# Side-chain replacements in a nanobody against an Hpt domain-containing protein

The starting design is a 124-residue nanobody, modelled against helices of an Hpt domain-containing protein from Ralstonia solanacearum. All structures and outcomes here are computational predictions, untested by experiment.

Target sequence: MLTELFGTDPGQWRVLIDLFCDTVWQDLASLEAAIARRAVADIATAVHRIVGSARMFGHAPIGDAACAVERLAHGSDDSGHARPADLQSAVISLRMRIDAFRRQAQRCEWPDAVGSG

Starting nanobody: QVQLVESVGGLVQPGDSLRLSCAASGPGFIIKLMAWFRQVPGKEREFVSHITDSGHIRYADSVEGRFTISRDSAKRTVYLQMNTLAPEDTAAYYCAAVVEPRGGGPFGLLYMSWGQGTLVTVSS

Folding the sequences together gives this model.
Amino acid sequence: MLTELFGTDPGQWRVLIDLFCDTVWQDLASLEAAIARRAVADIATAVHRIVGSARMFGHAPIGDAACAVERLAHGSDDSGHARPADLQSAVISLRMRIDAFRRQAQRCEWPDAVGSG
Amino acid sequence: QVQLVESVGGLVQPGDSLRLSCAASGPGFIIKLMAWFRQVPGKEREFVSHITDSGHIRYADSVEGRFTISRDSAKRTVYLQMNTLAPEDTAAYYCAAVVEPRGGGPFGLLYMSWGQGTLVTVSS
Repeated sequence: MLTELFGTDPGQWRVLIDLFCDTVWQDLASLEAAIARRAVADIATAVHRIVGSARMFGHAPIGDAACAVERLAHGSDDSGHARPADLQSAVISLRMRIDAFRRQAQRCEWPDAVGSG
Repeated sequence: QVQLVESVGGLVQPGDSLRLSCAASGPGFIIKLMAWFRQVPGKEREFVSHITDSGHIRYADSVEGRFTISRDSAKRTVYLQMNTLAPEDTAAYYCAAVVEPRGGGPFGLLYMSWGQGTLVTVSS
């Protein structure tokens, strides 16, 4: 859908990059807020959205980090809930990857680099 | 689905200014980004500017410094202020929005919607 509308023009890829960065940054904020509230359903929704966005965009590092958070959050459905420190560490790793990519995109440093991020 | 309604364009002289607007309407969506594109007949549609949900803005090199994009999120309206217009700015201008439908289940799919376009002519 989006690639059909934007084609392969490097300038149009900037739109997709900025959209991806903005979307995952907002969902990360929602995830962190949900964790602070211990809102299990909201945690699952927010991290699942990040996983889906990363898969659609094709950004494996963010996708893998988000999947790690998702697995730890799902452990809360079993009586063997993942340790809070493990979930916190996974969220920090996810945040670092999102923030790094977002800074690069906002500085317009990758006019053609969806796959190189 | 999202409907985009653009303002009427116009015929102007070189050096003039013109402001375009585009309002998005429809039920059950979140706008992730609004954009302007333009197309000169016989050429490919080209990016002009966009603004994301968080307010991040980009411009095509050819319009930076002359055009300004802005948004009234309460009305779901994007504007394009075009200053110092030149004959090469003559084109059909299209509003676009990338939206997330709220009714899309646990993971929403993004899609792009387009306005009908509005003609801006800068006479020489």

Numbering is sequential along each chain rather than by antibody convention, and residues belong to the nanobody unless assigned to the target. CDR2 makes a largely polar contact: His50, His56 and Arg58 engage target Asp18, while Thr52 and Ser54 hydrogen-bond to target Asp22. Leu33, Phe47, Val98 and Leu110 cover target Val15 and Leu19, and Glu100 forms a salt bridge with target Arg49. Each round modifies the baseline, the best design so far.

## 1. Ser54Asn/His56Asn/Arg58Tyr

Ser54Asn/His56Asn/Arg58Tyr shifts predicted binding downward. In the baseline, Ser54 hydrogen-bonds to target Asp22 and His56 to target Asp18, with which Arg58 forms a salt bridge. The variant has no reliable pose. Losing a positive charge beside the acids may matter, but these CDR2 replacements cannot be judged separately.

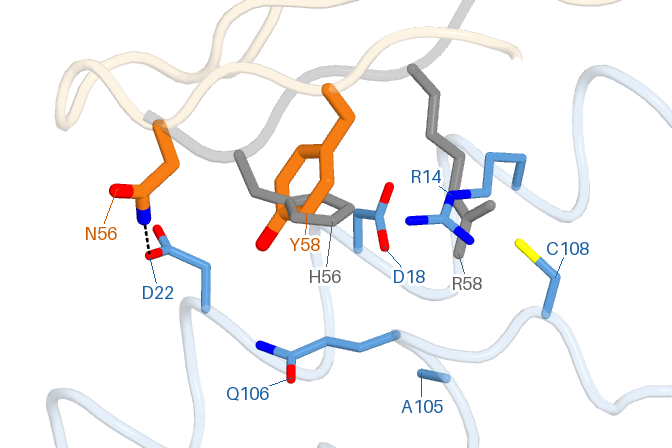
Arg58Tyr and His56Asn near target Arg14, Asp18 and Asp22, with old side chains gray, new ones orange and target residues blue. In every panel, a dashed line is a polar contact in that particular model; the discussion ignores those that don't recur across predictions.

## 2. Arg58Lys/Phe107Trp/Met112Leu

The Arg58Lys/Phe107Trp/Met112Leu variant is a weaker predicted binder than the baseline. Lysine keeps the charge of Arg58 but offers fewer hydrogen-bond donors. In CDR3, tryptophan adds bulk where Phe107 meets target Ser53, and leucine reshapes the contact with target Leu5 and Phe6. Without a dependable pose, the cause remains open.

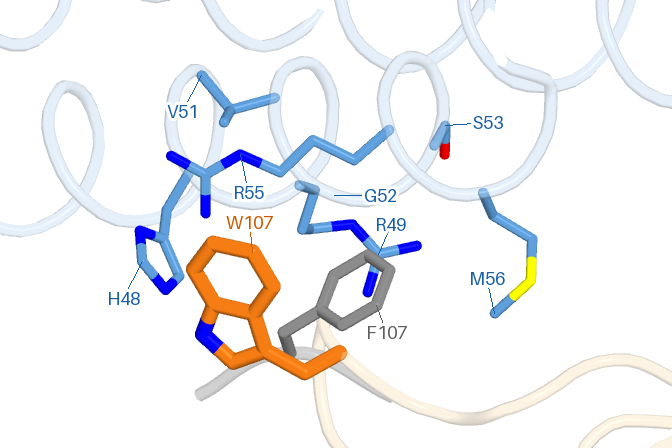
Phe107Trp beside target Arg49, Ser53 and Met56.

## 3. Lys32Glu

Set against the baseline, Lys32Glu is computed to be inferior in binding. In CDR1, Lys32 rests on target Thr23 and hydrogen-bonds to target Gln26. Reversing its charge might relieve repulsion from target Arg49, yet the variant cannot be placed confidently. An acid may suit this generally acidic stretch of the target poorly.

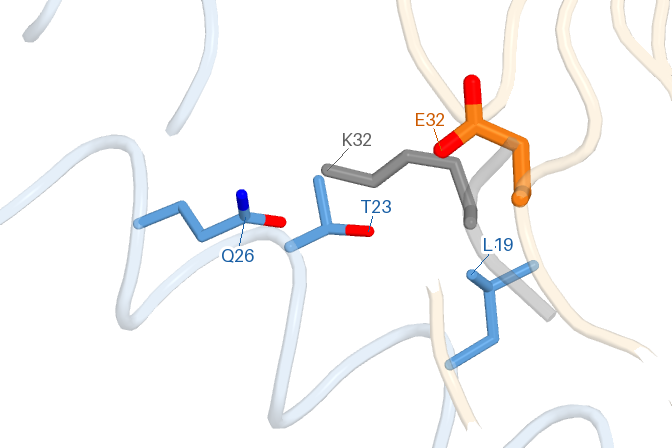
Lys32Glu with target Leu19, Thr23 and Gln26.

## 4. Met112Ile

When Met112Ile is modelled, the complex is stabilized, and the variant becomes the baseline. Methionine touches target Leu5 and Phe6, whereas isoleucine retains only Leu5. Elsewhere, Gly105 gains a backbone hydrogen bond to target Arg49, and Arg58 loses its bond to the backbone of target Ala105. The stiffer, branched side chain may help by repositioning CDR3.

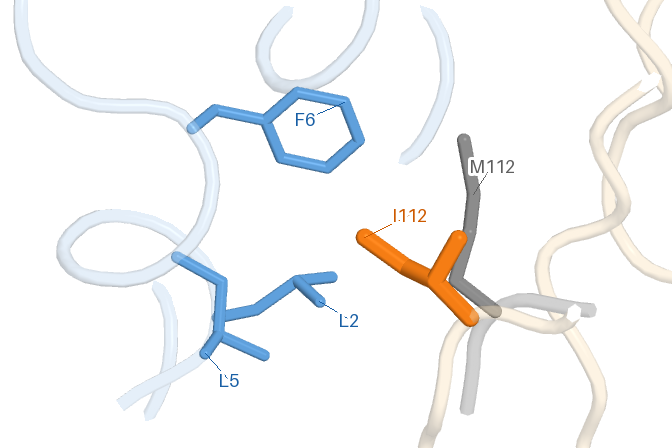
Met112Ile against target Leu2, Leu5 and Phe6.

## 5. Leu33Ala

Relative to the baseline, Leu33Ala makes the predicted interaction much weaker. Leu33 in CDR1 lies against target Val15 and Leu19, and no trustworthy pose emerges with alanine. A methyl group is probably too small to cover this hydrophobic patch.

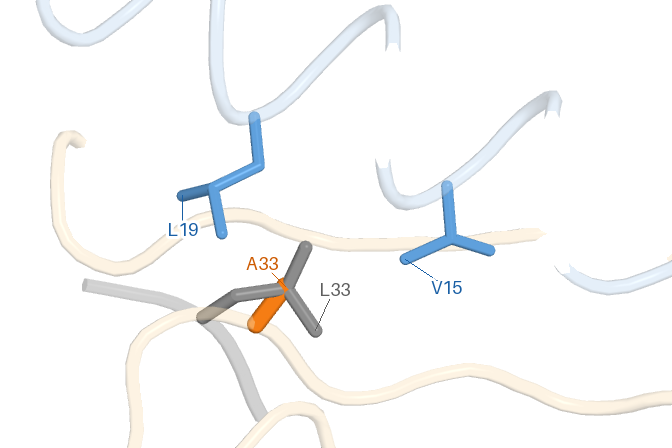
Leu33Ala opposite target Val15 and Leu19.

## 6. Leu33Met

Leu33Met moves predicted binding sharply downward, and the pose is again unresolved. Methionine is hydrophobic and close to leucine in size, but unbranched and more flexible. Together with alanine, it suggests that target Val15 and Leu19 favor the particular shape of leucine.

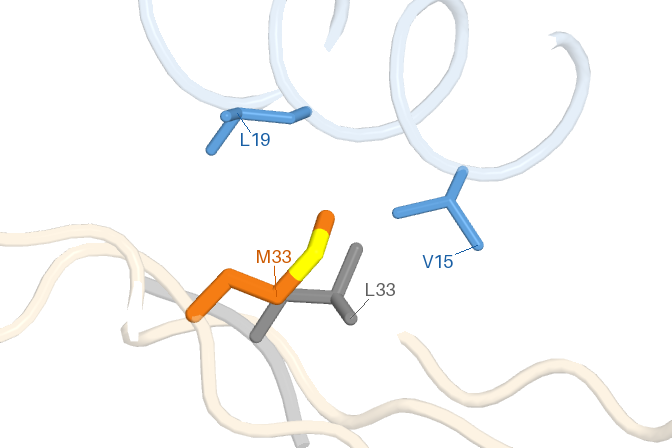
Leu33Met opposite target Val15 and Leu19.

## 7. His56Asn/Gly104Ala/Leu110Ile

The His56Asn/Gly104Ala/Leu110Ile variant is expected to bind more weakly than the baseline. His56 now has no persistent contact, the Gly104 backbone bonds to target Arg49, and Leu110 touches target Leu2 and Leu19. Alanine could restrict a loop conformation open to glycine, although the uncertain pose leaves this speculative.

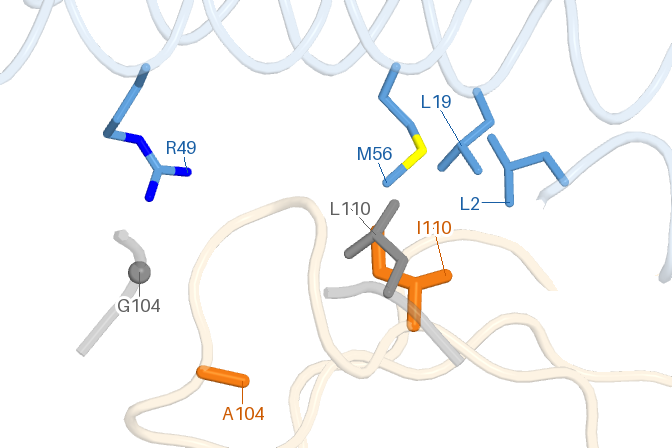
Leu110Ile and Gly104Ala with target Leu2, Leu19, Arg49 and Met56.

## 8. Phe107Arg

Compared with the baseline, Phe107Arg is found to be far inferior in predicted binding. Phe107 only grazes target Met56 here, so that contact hardly explains the loss. No convincing pose is obtained, but arginine may be repelled by target Arg49 and Arg55.

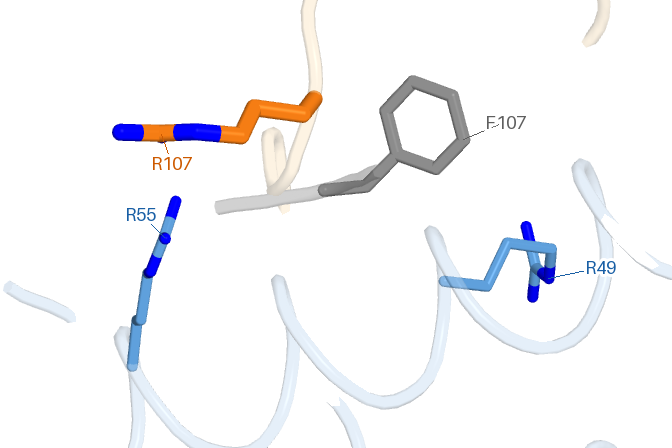
Phe107Arg, laid onto the earlier design's pose, near target Arg49 and Arg55.

## 9. Thr52Ile/Gly104Ala/Phe107Tyr

Modelling Thr52Ile/Gly104Ala/Phe107Tyr greatly destabilizes the complex. Isoleucine removes the hydroxyl that bonds to target Asp22, alanine constrains the backbone contacting target Arg49, and tyrosine adds a polar group to the ring near target Met56. The variant finds no secure placement, and no single replacement can be blamed.

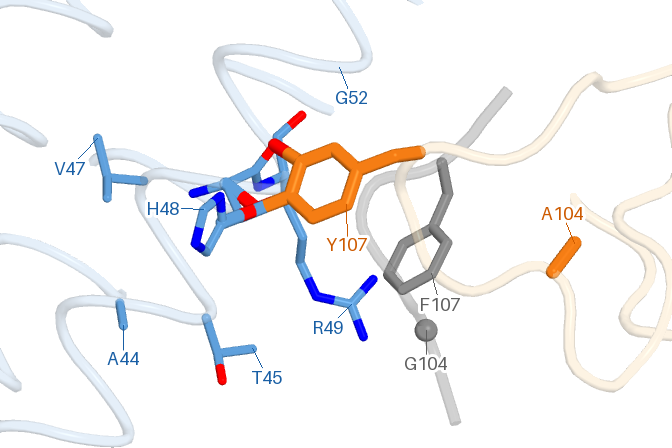
Phe107Tyr and Gly104Ala near target His48, Arg49 and Gly52.

## 10. Lys32Arg/Leu109Gly/Leu110Ile

Relative to the baseline, Lys32Arg/Leu109Gly/Leu110Ile strengthens the predicted interaction and is carried forward. The pose shifts. Arg32 lies along target Leu19 and hydrogen-bonds to target Thr23, replacing the lysine's bond to target Gln26. Position 110 moves from target Leu2 and Leu19 to Phe6, while position 109 still makes no lasting contact.

Pro106 now meets target Arg49, and Phe107 nestles among target Leu19, Phe20 and Met56. This nonpolar packing may underlie the gain. Leu110Ile also appears in the weaker variant of round 7, so credit belongs to the combination.

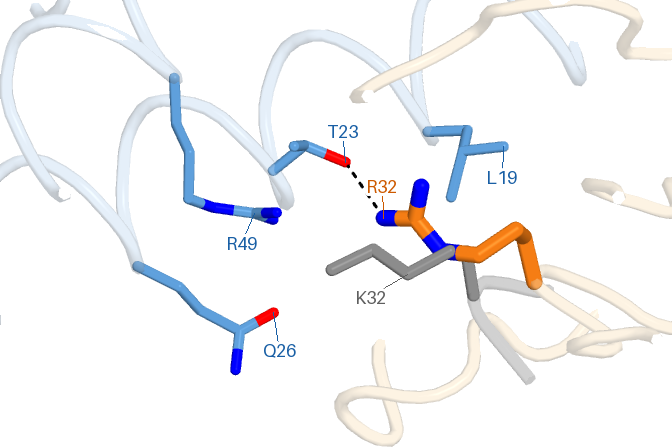
Lys32Arg with target Leu19, Thr23, Gln26 and Arg49.

## 11. Leu33Tyr/Ser54Met/Val98Ala

With Leu33Tyr/Ser54Met/Val98Ala, predicted binding falls steeply and no credible pose remains. Tyrosine may crowd target Val15, methionine cannot reproduce the serine's hydrogen bond to target Asp22, and alanine offers less surface to target Leu19. The result agrees with the earlier sensitivity of position 33 without isolating it.

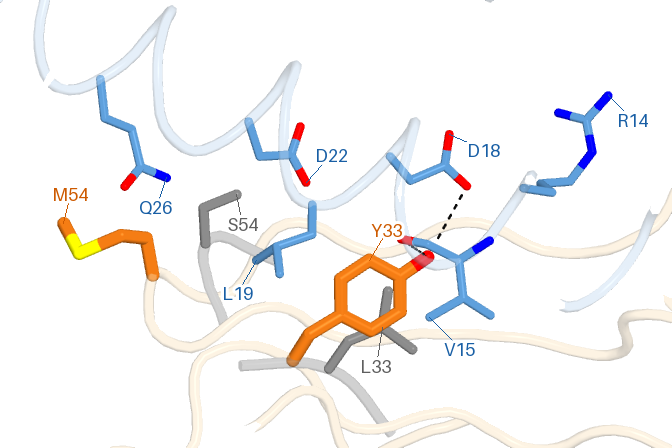
Leu33Tyr and Ser54Met near target Val15, Leu19, Asp22 and Gln26.

## 12. Thr52Trp/His56Tyr/Phe107Met

The Thr52Trp/His56Tyr/Phe107Met variant is a much weaker predicted binder than the baseline. Thr52 and His56 both lie against target Asp22, where larger rings may not fit. Methionine also replaces an aromatic ring now surrounded by target Leu2, Leu19, Phe20, Thr23, Ser53 and Met56. The pose is too uncertain to distinguish these explanations.

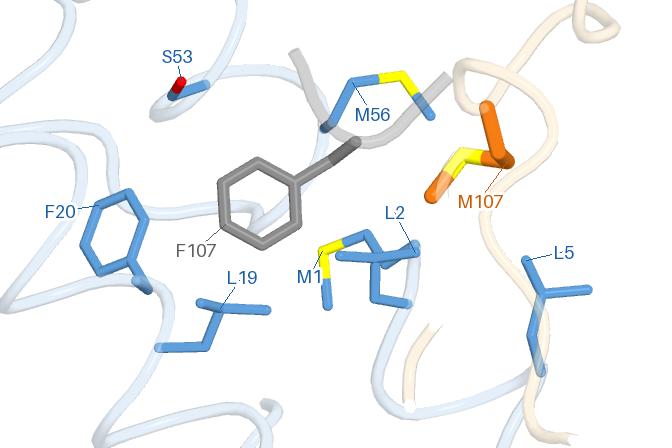
Phe107Met, laid onto the earlier design's pose, among target Leu2, Leu19, Phe20 and Met56.

## 13. Ile30Val/Thr52Ile/Tyr111Lys

Set against the baseline, Ile30Val/Thr52Ile/Tyr111Lys is computed to be superior in binding and succeeds it. Ile52 gives up the hydrogen bond to target Asp22 but packs across target Asp18, Leu19 and Asp22, while Val98 loses contact with target Leu19. Position 30 remains without a stable contact, and position 111 still only brushes target Phe6. Broader packing may compensate for the lost bond, though round 9 shows that Thr52Ile does not guarantee a gain.

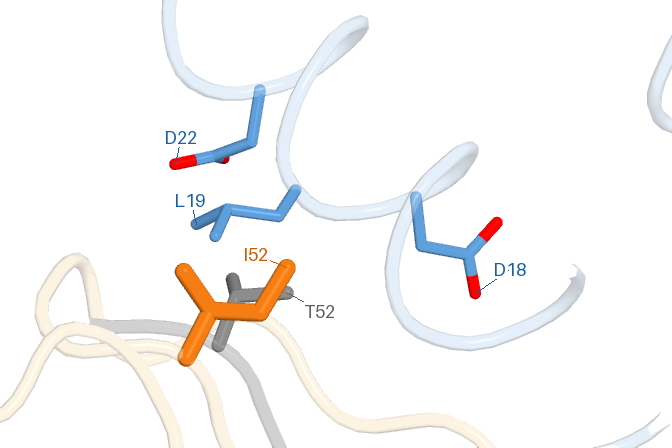
Thr52Ile against target Asp18, Leu19 and Asp22.

## 14. Glu100Gln/Arg102Ala/Gly108Glu

When Glu100Gln/Arg102Ala/Gly108Glu is modelled, the complex is stabilized, giving a new baseline. None of these CDR3 positions consistently touches the target before or after, the initial Glu100 salt bridge having already disappeared. Contacts therefore do not explain the gain, which may reflect loop conformation or charge distribution.

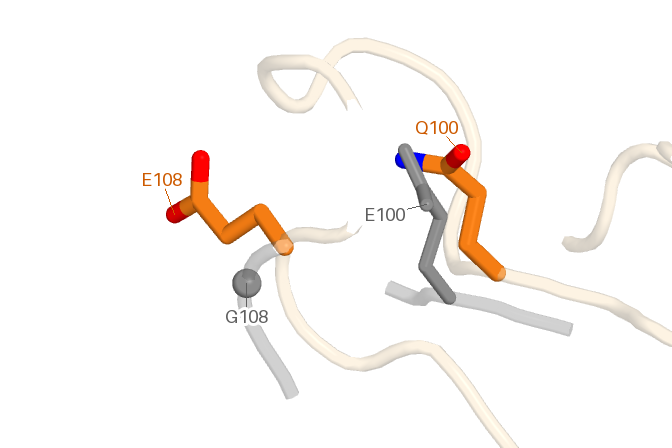
Gly108Glu and Glu100Gln, with no target residue close enough to be drawn.

## 15. Ile52Ser/Arg58Lys/Ile110Lys

Relative to the baseline, Ile52Ser/Arg58Lys/Ile110Lys makes the predicted interaction far weaker. Serine offers little of the surface that Ile52 presents to target Leu19, Lys58 lacks the guanidinium paired with target Asp18, and Lys110 brings charge to a nonpolar contact with target Phe6. Any of these could contribute, and the variant's placement is unreliable.

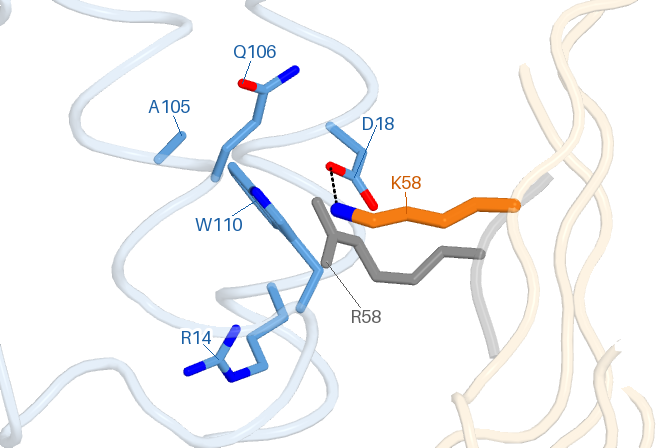
Arg58Lys near target Arg14, Asp18 and Ala105.

## 16. His50Phe/His56Asn/Arg58Asn

His50Phe/His56Asn/Arg58Asn sends predicted binding strongly downward. Phe50 still touches target Val15 and Asp18 but cannot supply the histidine's hydrogen bond to the latter. Asn58 substitutes a neutral hydrogen bond for the salt bridge, and Ile52 loses contact with the same aspartate. Asn56 gains a bond to target Asp22, which apparently does not offset the poorer pairing of target Asp18.

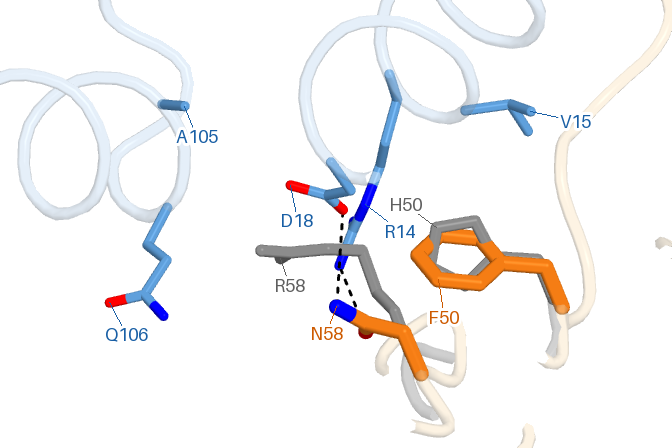
Arg58Asn and His50Phe around target Arg14, Val15 and Asp18.

## The final design and the target's preferences

The best design is that of round 14, which accumulates the replacements of rounds 4, 10, 13 and 14. It is predicted to bind far better than the start, with moderate confidence in its interface.

Final nanobody: QVQLVESVGGLVQPGDSLRLSCAASGPGFVIRLMAWFRQVPGKEREFVSHIIDSGHIRYADSVEGRFTISRDSAKRTVYLQMNTLAPEDTAAYYCAAVVQPAGGGPFEGIKISWGQGTLVTVSS

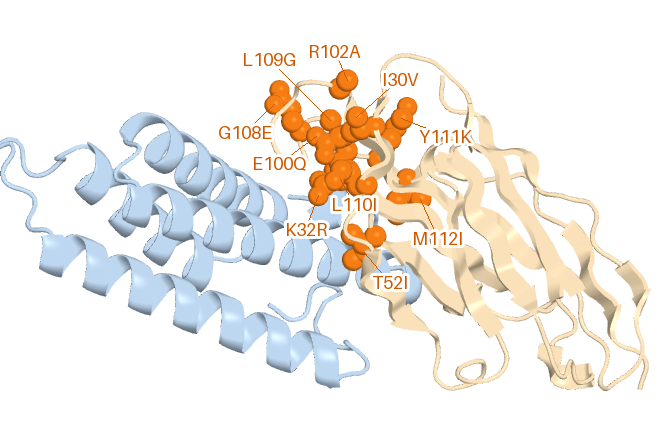
The final complex, with the target pale blue, the nanobody pale orange and side chains differing from the start as orange spheres.

The predictions favor hydrophobic packing beside well-paired acids. Target Val15 is covered by Leu33 and the framework residues Phe37 and Phe47. Target Leu19 is met by Ile52, the stem of Arg32 and Phe107, whose ring also reaches target Phe20 and Met56. Branched aliphatic side chains at 110 and 112 suit target Phe6. On the polar side, the favored arrangement pairs target Asp18 with His50 and Arg58, target Asp22 with the small hydroxyl side chain of Ser54, and target Thr23 with Arg32.

The clearest changes to avoid, each modelled alone, are alanine or methionine at 33, glutamate at 32 and arginine at 107. The predictions also disfavor replacing Arg58, Ser54, His50, His56 or Gly104, placing tryptophan or serine at 52, and introducing lysine at 110, although that evidence comes only from combined replacements.